# Reading a nanobody interface on the mRNA interferase RelE/StbE

A tyrosine on one helix of the mRNA interferase RelE/StbE from Nocardiopsaceae marks this binding site, its ring set among nonpolar side chains with lysines and an arginine nearby. The binder is a 115-residue nanobody, which we follow through a ranked series of variants. Every structure and effect on binding here is a computed estimate, presumably reasonable but not measured.

Target sequence: MTNEGSRVFEVVFDGRAGKELGKLDKPVARRVYAAVMALAEEPRPEGGRRLSGHTDLWRIRVDDHRVVYSIDDGRLVVVALRVAHRRGVYRKL

Starting nanobody: QLQLVESGGGLVQAGGSMRLSCAASRNTEDYIVGWHRQAPGKQRELVAKIFVDIPQDADSVKGRFTISRDNTKNTVYLQMNSLKVEDTAVYYCAAKRIDDSYRYWGQGTQVTVSS

The two are predicted to dock like this:
């Protein structure tokens, strides 16, 4: 791994991801936002995975949520596309 | 409707520091609040933004500008250090809710950096 010339990516939320983020409780929204902004320094973090069947789509997990995002290495841009809660959270009141 | 009022601009010598303030008419914790600047003949560019307590600065000012928030005063600050003549611009405060495309803007405050 060379860290020389490490690049900082611009991180943006697609309109849909922004709306989904806005529906979360503030503490969860804060943690999701922080994790997404951290992609600026490392768009392919250890816990991230490329989505099967998609060349440019990745996902990370934050608490009980998933963020689907795209990476454009040529333009140095990450776009958060979806923020979704994982299925099966019946313990919520 | 959200109103934003910038203050703190003025004339400063190169190498100096200046603090801008953006006072909001109400709490902005659920907004992304940012500072943008527009130099003569240039397009407006984002220089820093903050959501809740998570800041980010643009590459053009990385390490020199710090954005922060005081929710008790409904105010967001931009601390500008190591100022350069190239930082001369009108600085605008802007805010948008994370789930909305509409952005509210202040009227701007002039920052002039002289050598």

Numbering runs sequentially along each chain, without an antibody scheme. The tyrosine is target Y33. In the starting binder's CDR2 loop, F51 rests against it, I54 spans target R30, Y33 and A34, and V52 and D53 both lean on R30, with D53 forming a salt bridge. From CDR3, I98 meets target L21 and Y33, and D99 lies against target K19. Framework K62 pairs with target E41.

Each mutant is built on, and compared with, the best design so far, called the template. Mutations are always in the binder.

## I98E + D99N

This mutant is predicted to bind less strongly than the template. The two CDR3 residues normally cover target L21, Y33 and K19, but the mutant cannot be placed reliably. A carboxylate is plausibly a poor partner for leucine and an aromatic ring, although the pair does not tell us which mutation is responsible.

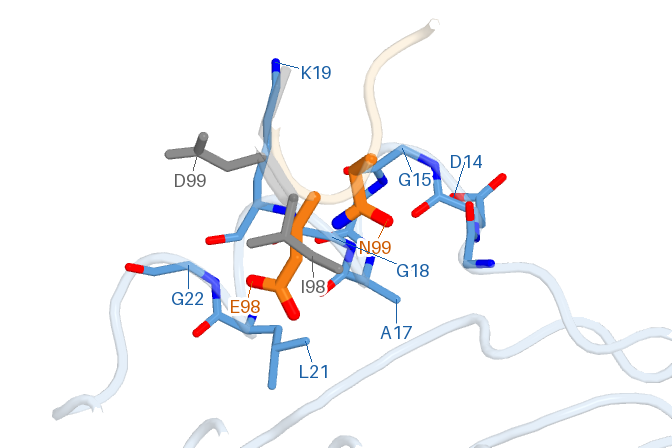
I98E + D99N overlaid on the template's pose near target F13, K19 and L21, with old side chains gray, new ones orange and target residues blue. Each close-up shows one of several predicted models, with close polar atoms joined by dashes; the text counts only contacts that most of the models share.

## D99N

Set against the template, D99N alone is inferior in modelled binding. An amide replaces the acid beside target K19, and no dependable pose emerges. It is tempting to blame the lost charge, but the template shows no salt bridge here, and the contacts leave the cause open.

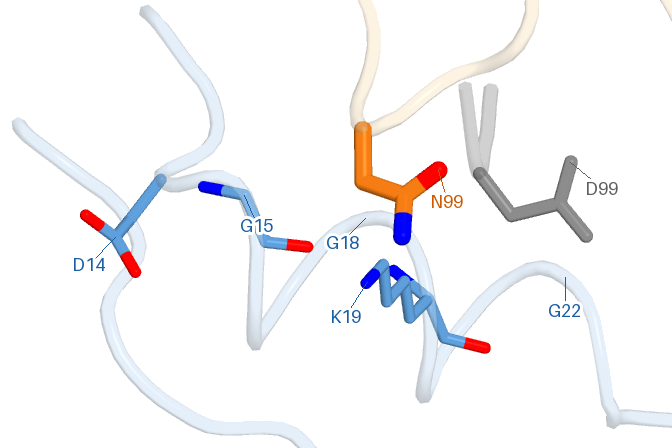
D99N overlaid on the template's pose beside target G15, G18 and K19.

## I54V + I98H

Taken together, these mutations appear to disfavor binding in the prediction. Both isoleucines touch target Y33, and without them the binder's placement is uncertain. Valine shortens one side chain and histidine makes the other more polar, so either could loosen the cover over the ring.

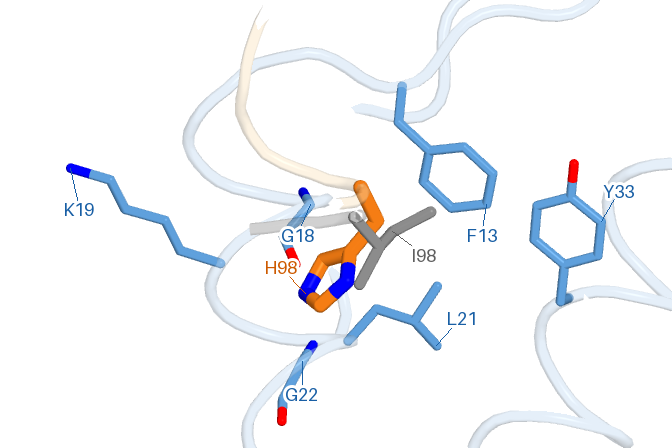
I98H overlaid on the template's pose among target F13, L21 and Y33.

## E29D + D53N

Introduced into this binder, E29D + D53N impairs predicted binding. In the template, E29 of CDR1 only grazes target K26, whereas binder D53 pairs with target R30. The mutant has no trustworthy pose. Neutralizing the salt bridge seems the likelier cost, though it is not isolated.

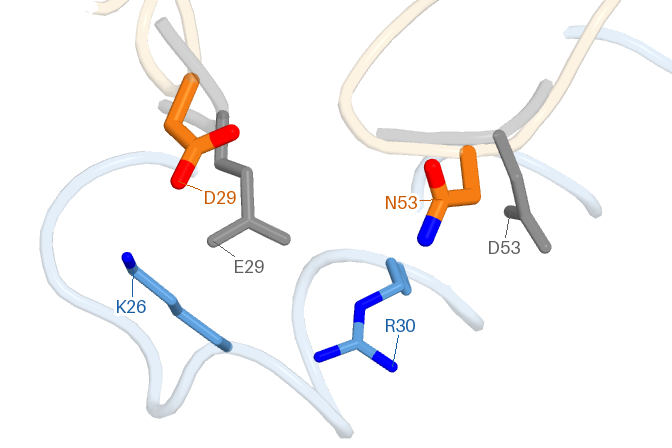
E29D + D53N with target K26 and R30.

## D99H

With D99H, computed binding is about level with the template. Histidine keeps the contact with target K19 and also lies against G15 and G18, where the lack of side chains leaves the helix backbone accessible. Elsewhere, binder E29 settles against target K26, while binder K62 loses its bridge to target E41. Gains and losses may cancel, and the starting design remains the template.

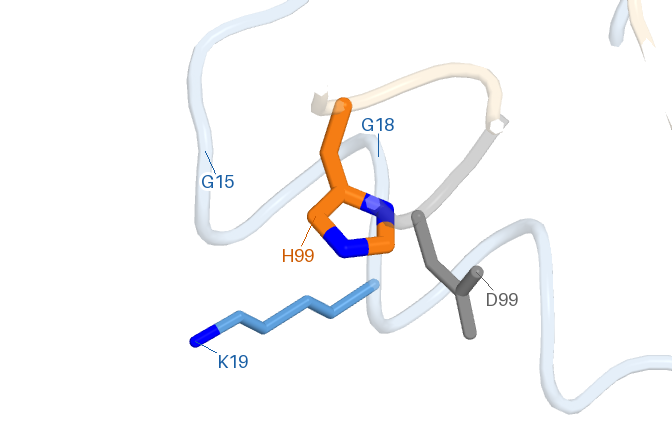
D99H near target G15, G18 and K19, with the old binder overlaid on the new pose.

## Q56R

The model estimates that Q56R boosts binding. Glutamine at this CDR2 position only brushes target M37 and A40. The longer arginine lies against M37 and forms a salt bridge with target E41, which binder K62 gives up. The added reach may be what helps in this setting, though that need not make a charge essential. Q56R joins the template.

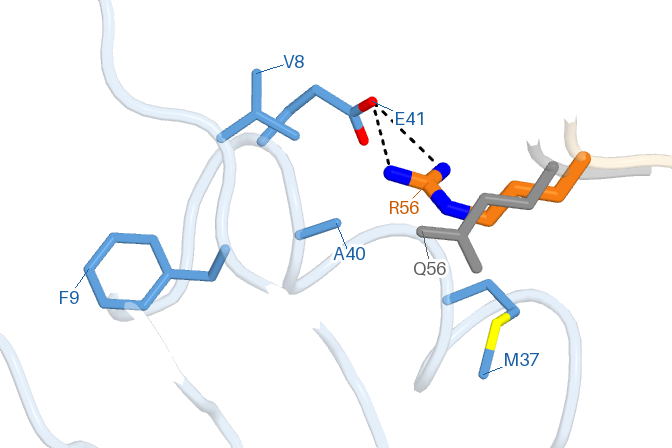
Q56R beside target M37, A40 and E41.

## K49N

It seems from the prediction that K49N binds less strongly than the template. This CDR2 lysine lightly touches target V11, Y33 and M37, and asparagine keeps only the faint Y33 contact. Binder R56 also loses its bridge to target E41, suggesting that a residue with little direct contact can matter through its neighbors.

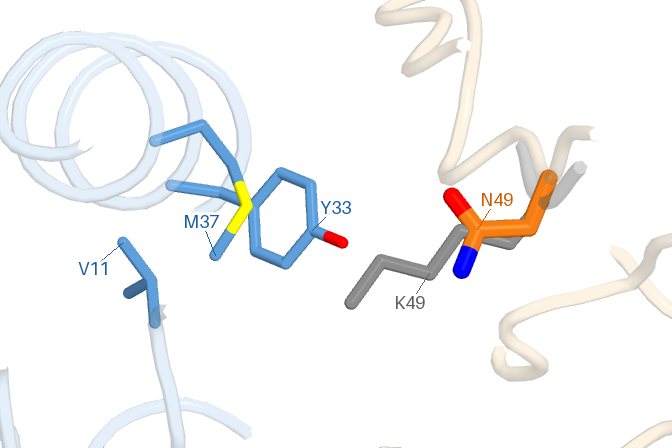
K49N with target V11, Y33 and M37.

## D30S + R56L

Compared with the template, this mutant's predicted binding is far inferior. In the template, D30 of CDR1 pairs with target K26, and binder R56 with target E41. Neither serine nor leucine can form a salt bridge, which may be why no convincing complex results, but their shares cannot be separated.

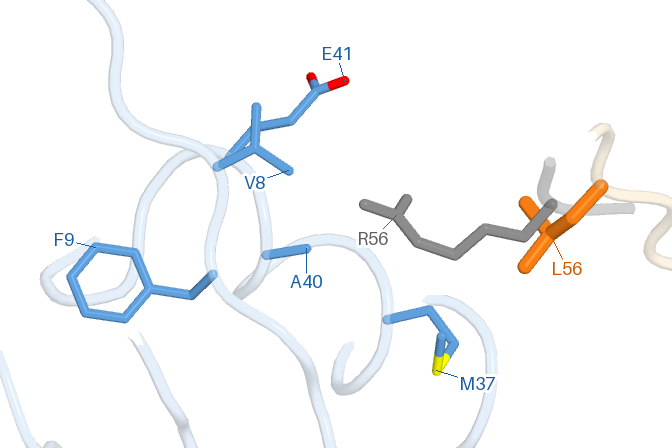
R56L near target M37, A40 and E41.

## D53H + I98V

As a pair, D53H + I98V appears to disfavor modelled binding heavily. Histidine removes the negative charge facing target R30, and valine shortens the reach toward target L21 and Y33. With no reliable pose to inspect, either loss or both could be responsible.

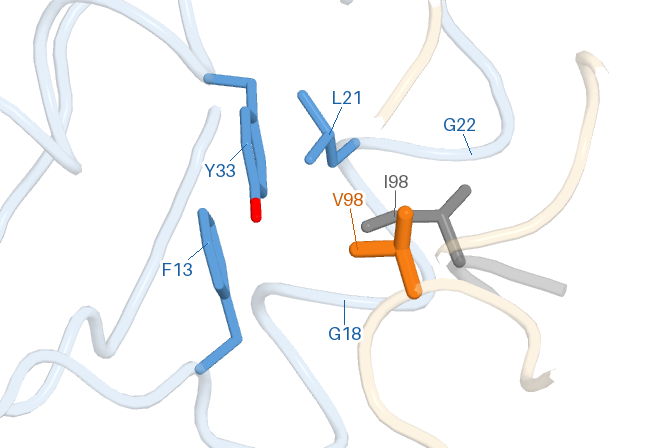
I98V overlaid on the template's pose near target F13, L21 and Y33.

## F51Y + V52L

Introducing F51Y + V52L improves predicted binding. Binder Y51 keeps its contact with target Y33 and adds L21. Where valine meets target K26 and R30, the longer leucine also reaches A29 and Y33 and makes a backbone hydrogen bond to R30.

The neighbors adjust: binder I98 trades target L21 for G18, and binder D53 keeps its bridge to target R30 but packs less closely. Fuller coverage of the helix by CDR2 probably explains the gain, without singling out either mutation. Both are carried forward.

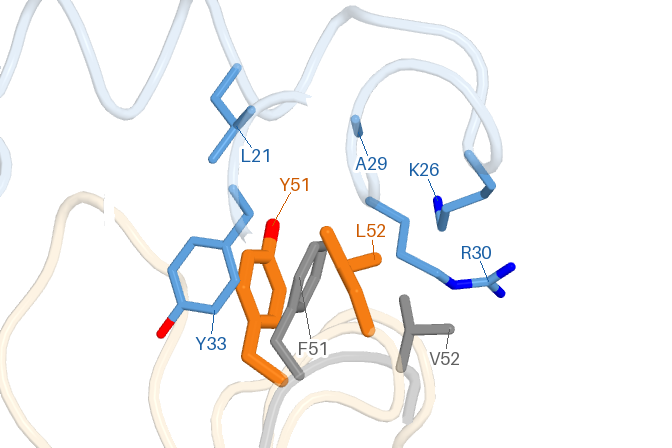
F51Y + V52L against target L21, K26, A29, R30 and Y33.

## D53W + R56Y

With D53W + R56Y, expected binding is sharply down. The template's salt bridges to target R30 and E41 depend on these positions, and the mutant finds no settled orientation. Lost charge pairing, added aromatic bulk or both may be at fault.

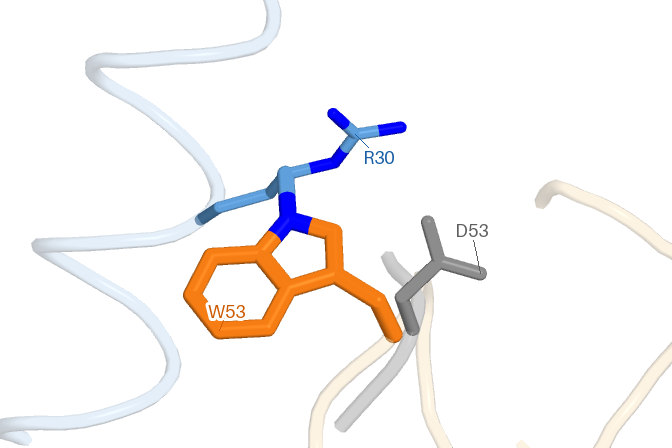
D53W beside target R30.

## Y51F + I54R

The model estimates that Y51F + I54R greatly diminishes binding. Y51F removes a hydroxyl near target L21 and Y33, restoring a residue that earlier templates accommodate. I54R puts a positive charge where isoleucine fits against target R30, Y33 and A34. Repulsion and crowding there are the stronger suspects, but no credible pose is available to check.

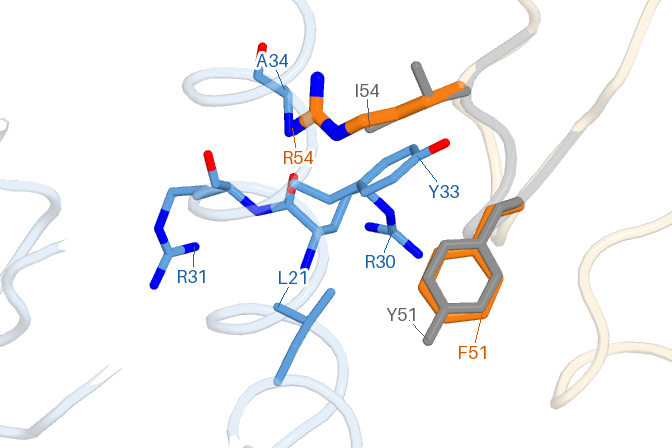
Y51F + I54R overlaid on the template's pose near target L21, R30, Y33 and A34.

## Y51K + D99G

This mutant is expected to bind far less strongly than the template. A flexible, charged lysine replaces the ring resting on target L21 and Y33, while glycine replaces an aspartate that now only skims target G15, G18 and K19. The mutant's pose is unresolved. Position 51 has more packing to lose, although the two changes are confounded.

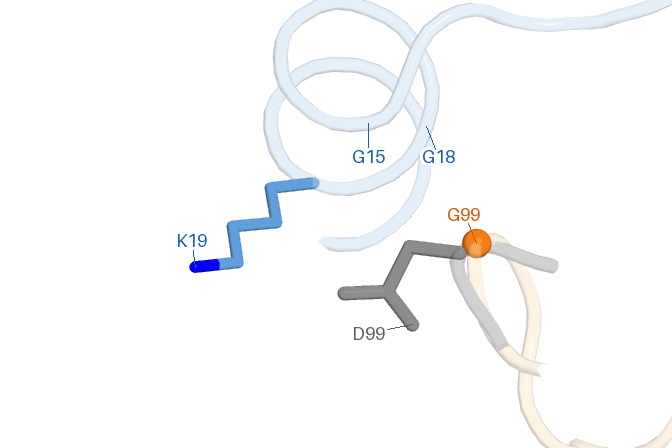
D99G overlaid on the template's pose by target G15, G18 and K19.

## D30T + D53N

Against the template, D30T + D53N comes out inferior in computed binding. The salt bridges to target K26 and R30 both fade to glancing contacts, and binder L52 slips off target Y33. Neutral polar groups seem to be poor substitutes for acids along this basic stretch, in line with the earlier mutant containing D53N.

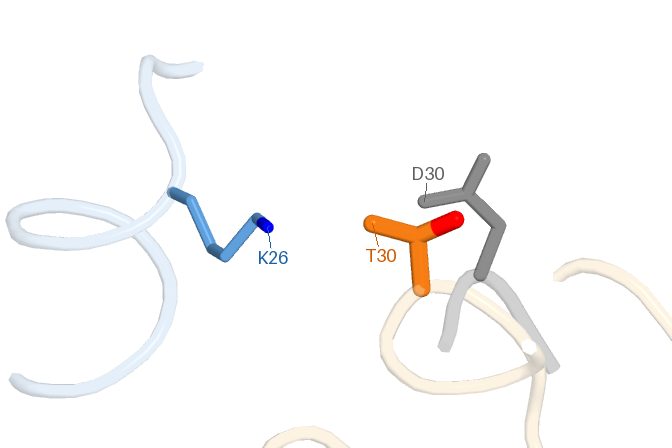
D30T beside target K26.

## I98G

On its own, I98G appears to disfavor predicted binding severely. In this template the isoleucine nestles against target F13, G18 and Y33. Glycine has no side chain to fill that space, and the model cannot seat the binder with confidence. Lost nonpolar packing is the natural reading.

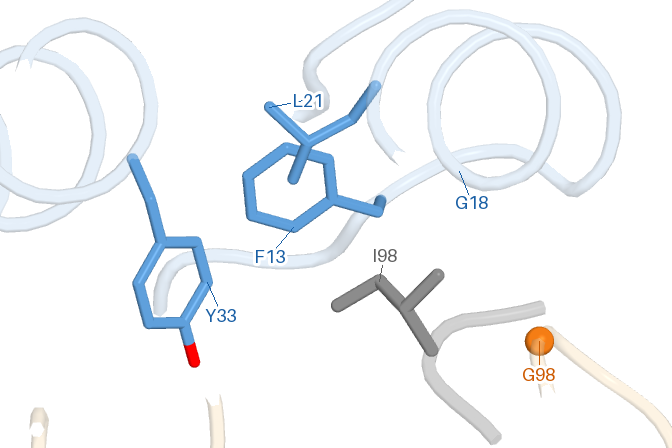
I98G among target F13, G18, L21 and Y33.

## I98Q

Placed in the same template, I98Q greatly impairs modelled binding. Glutamine has ample length but offers an amide to the rings of target F13 and Y33, and again no firm pose results. Together with I98G, this suggests that the position needs both bulk and nonpolar character.

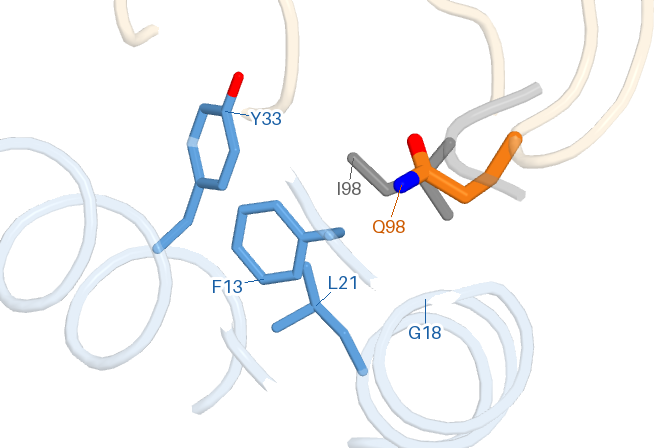
I98Q among target F13, G18, L21 and Y33.

## R56N + D99G

With R56N + D99G, predicted binding is sharply up. Binder N56 gives up the bridge to target E41 and only brushes M37, while binder G99 lightly touches target F13, D14, G15 and G18. Binder D53 regains close packing on target R30, but binder L52 loses its hydrogen bond to R30 and its packing on A29 and Y33.

These contacts do not explain so large a gain. Glycine may let CDR3 sit more comfortably, but neither mutation is tested alone. Both enter the template, and the result points toward Y51K as the liability in Y51K + D99G.

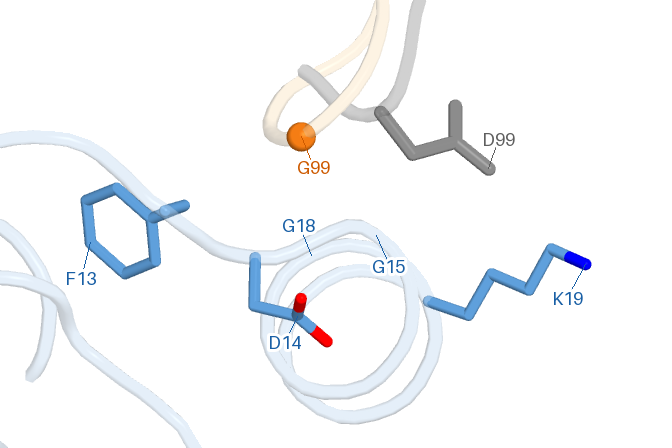
D99G near target F13, D14, G15, G18 and K19.

## I32V

The model estimates that I32V leaves binding about unchanged. Shortening this CDR1 residue removes a faint touch on target Y33. Binder L52 recovers its contact with target A29 and its hydrogen bond to R30, while binder D53 loses both packing and bridge to R30, and binder I98 leaves target Y33. These shifts may offset one another, and the mutation is not kept.

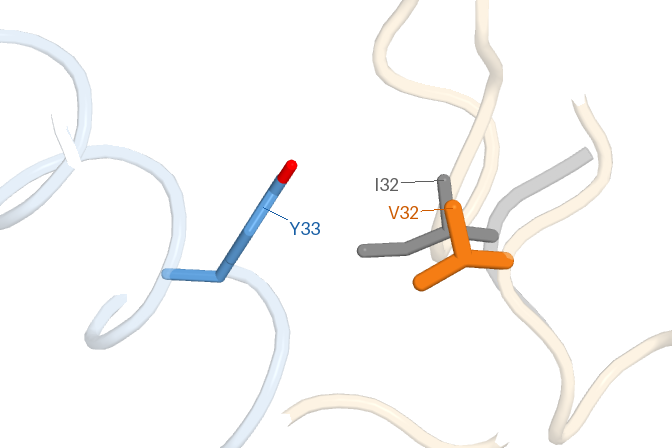
I32V beside target Y33.

## The best design and what the target favors

The best design is the starting nanobody with F51Y + V52L + Q56N + D99G. It is predicted to bind far better than the start, and its interface is modelled with confidence.

Final nanobody: QLQLVESGGGLVQAGGSMRLSCAASRNTEDYIVGWHRQAPGKQRELVAKIYLDIPNDADSVKGRFTISRDNTKNTVYLQMNSLKVEDTAVYYCAAKRIGDSYRYWGQGTQVTVSS

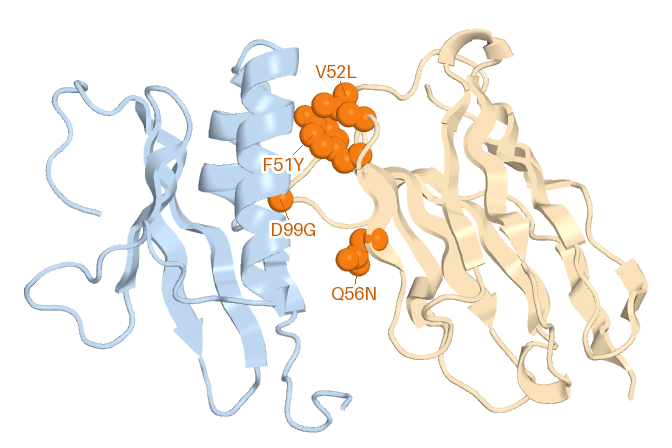
The whole final complex, with the target pale blue, the binder pale orange and the side chains that differ from the start as orange spheres.

The predictions favor a largely nonpolar cluster around target Y33. Binder I98 fits against target F13, G18, L21 and Y33, and every mutant that replaces it fares worse. CDR2 completes the cluster with an aromatic Y51 against target L21 and Y33, an aliphatic L52 against R30, and I54 across R30, Y33 and A34, although the evidence for these three comes from paired mutations.

Beside that cluster, the predictions favor acids at binder positions 30 and 53, facing target K26 and R30. This too rests on paired mutations, and the I32V mutant loses the D53 bridge at no clear cost. Binder K49 is better kept than changed to asparagine, while positions 56 and 99 need no charge and do best here as asparagine and glycine together. The changes to avoid are glycine or polar side chains at binder position 98 and, more tentatively, positive charges at 51 or 54 and loss of the acids facing the target's basic helix.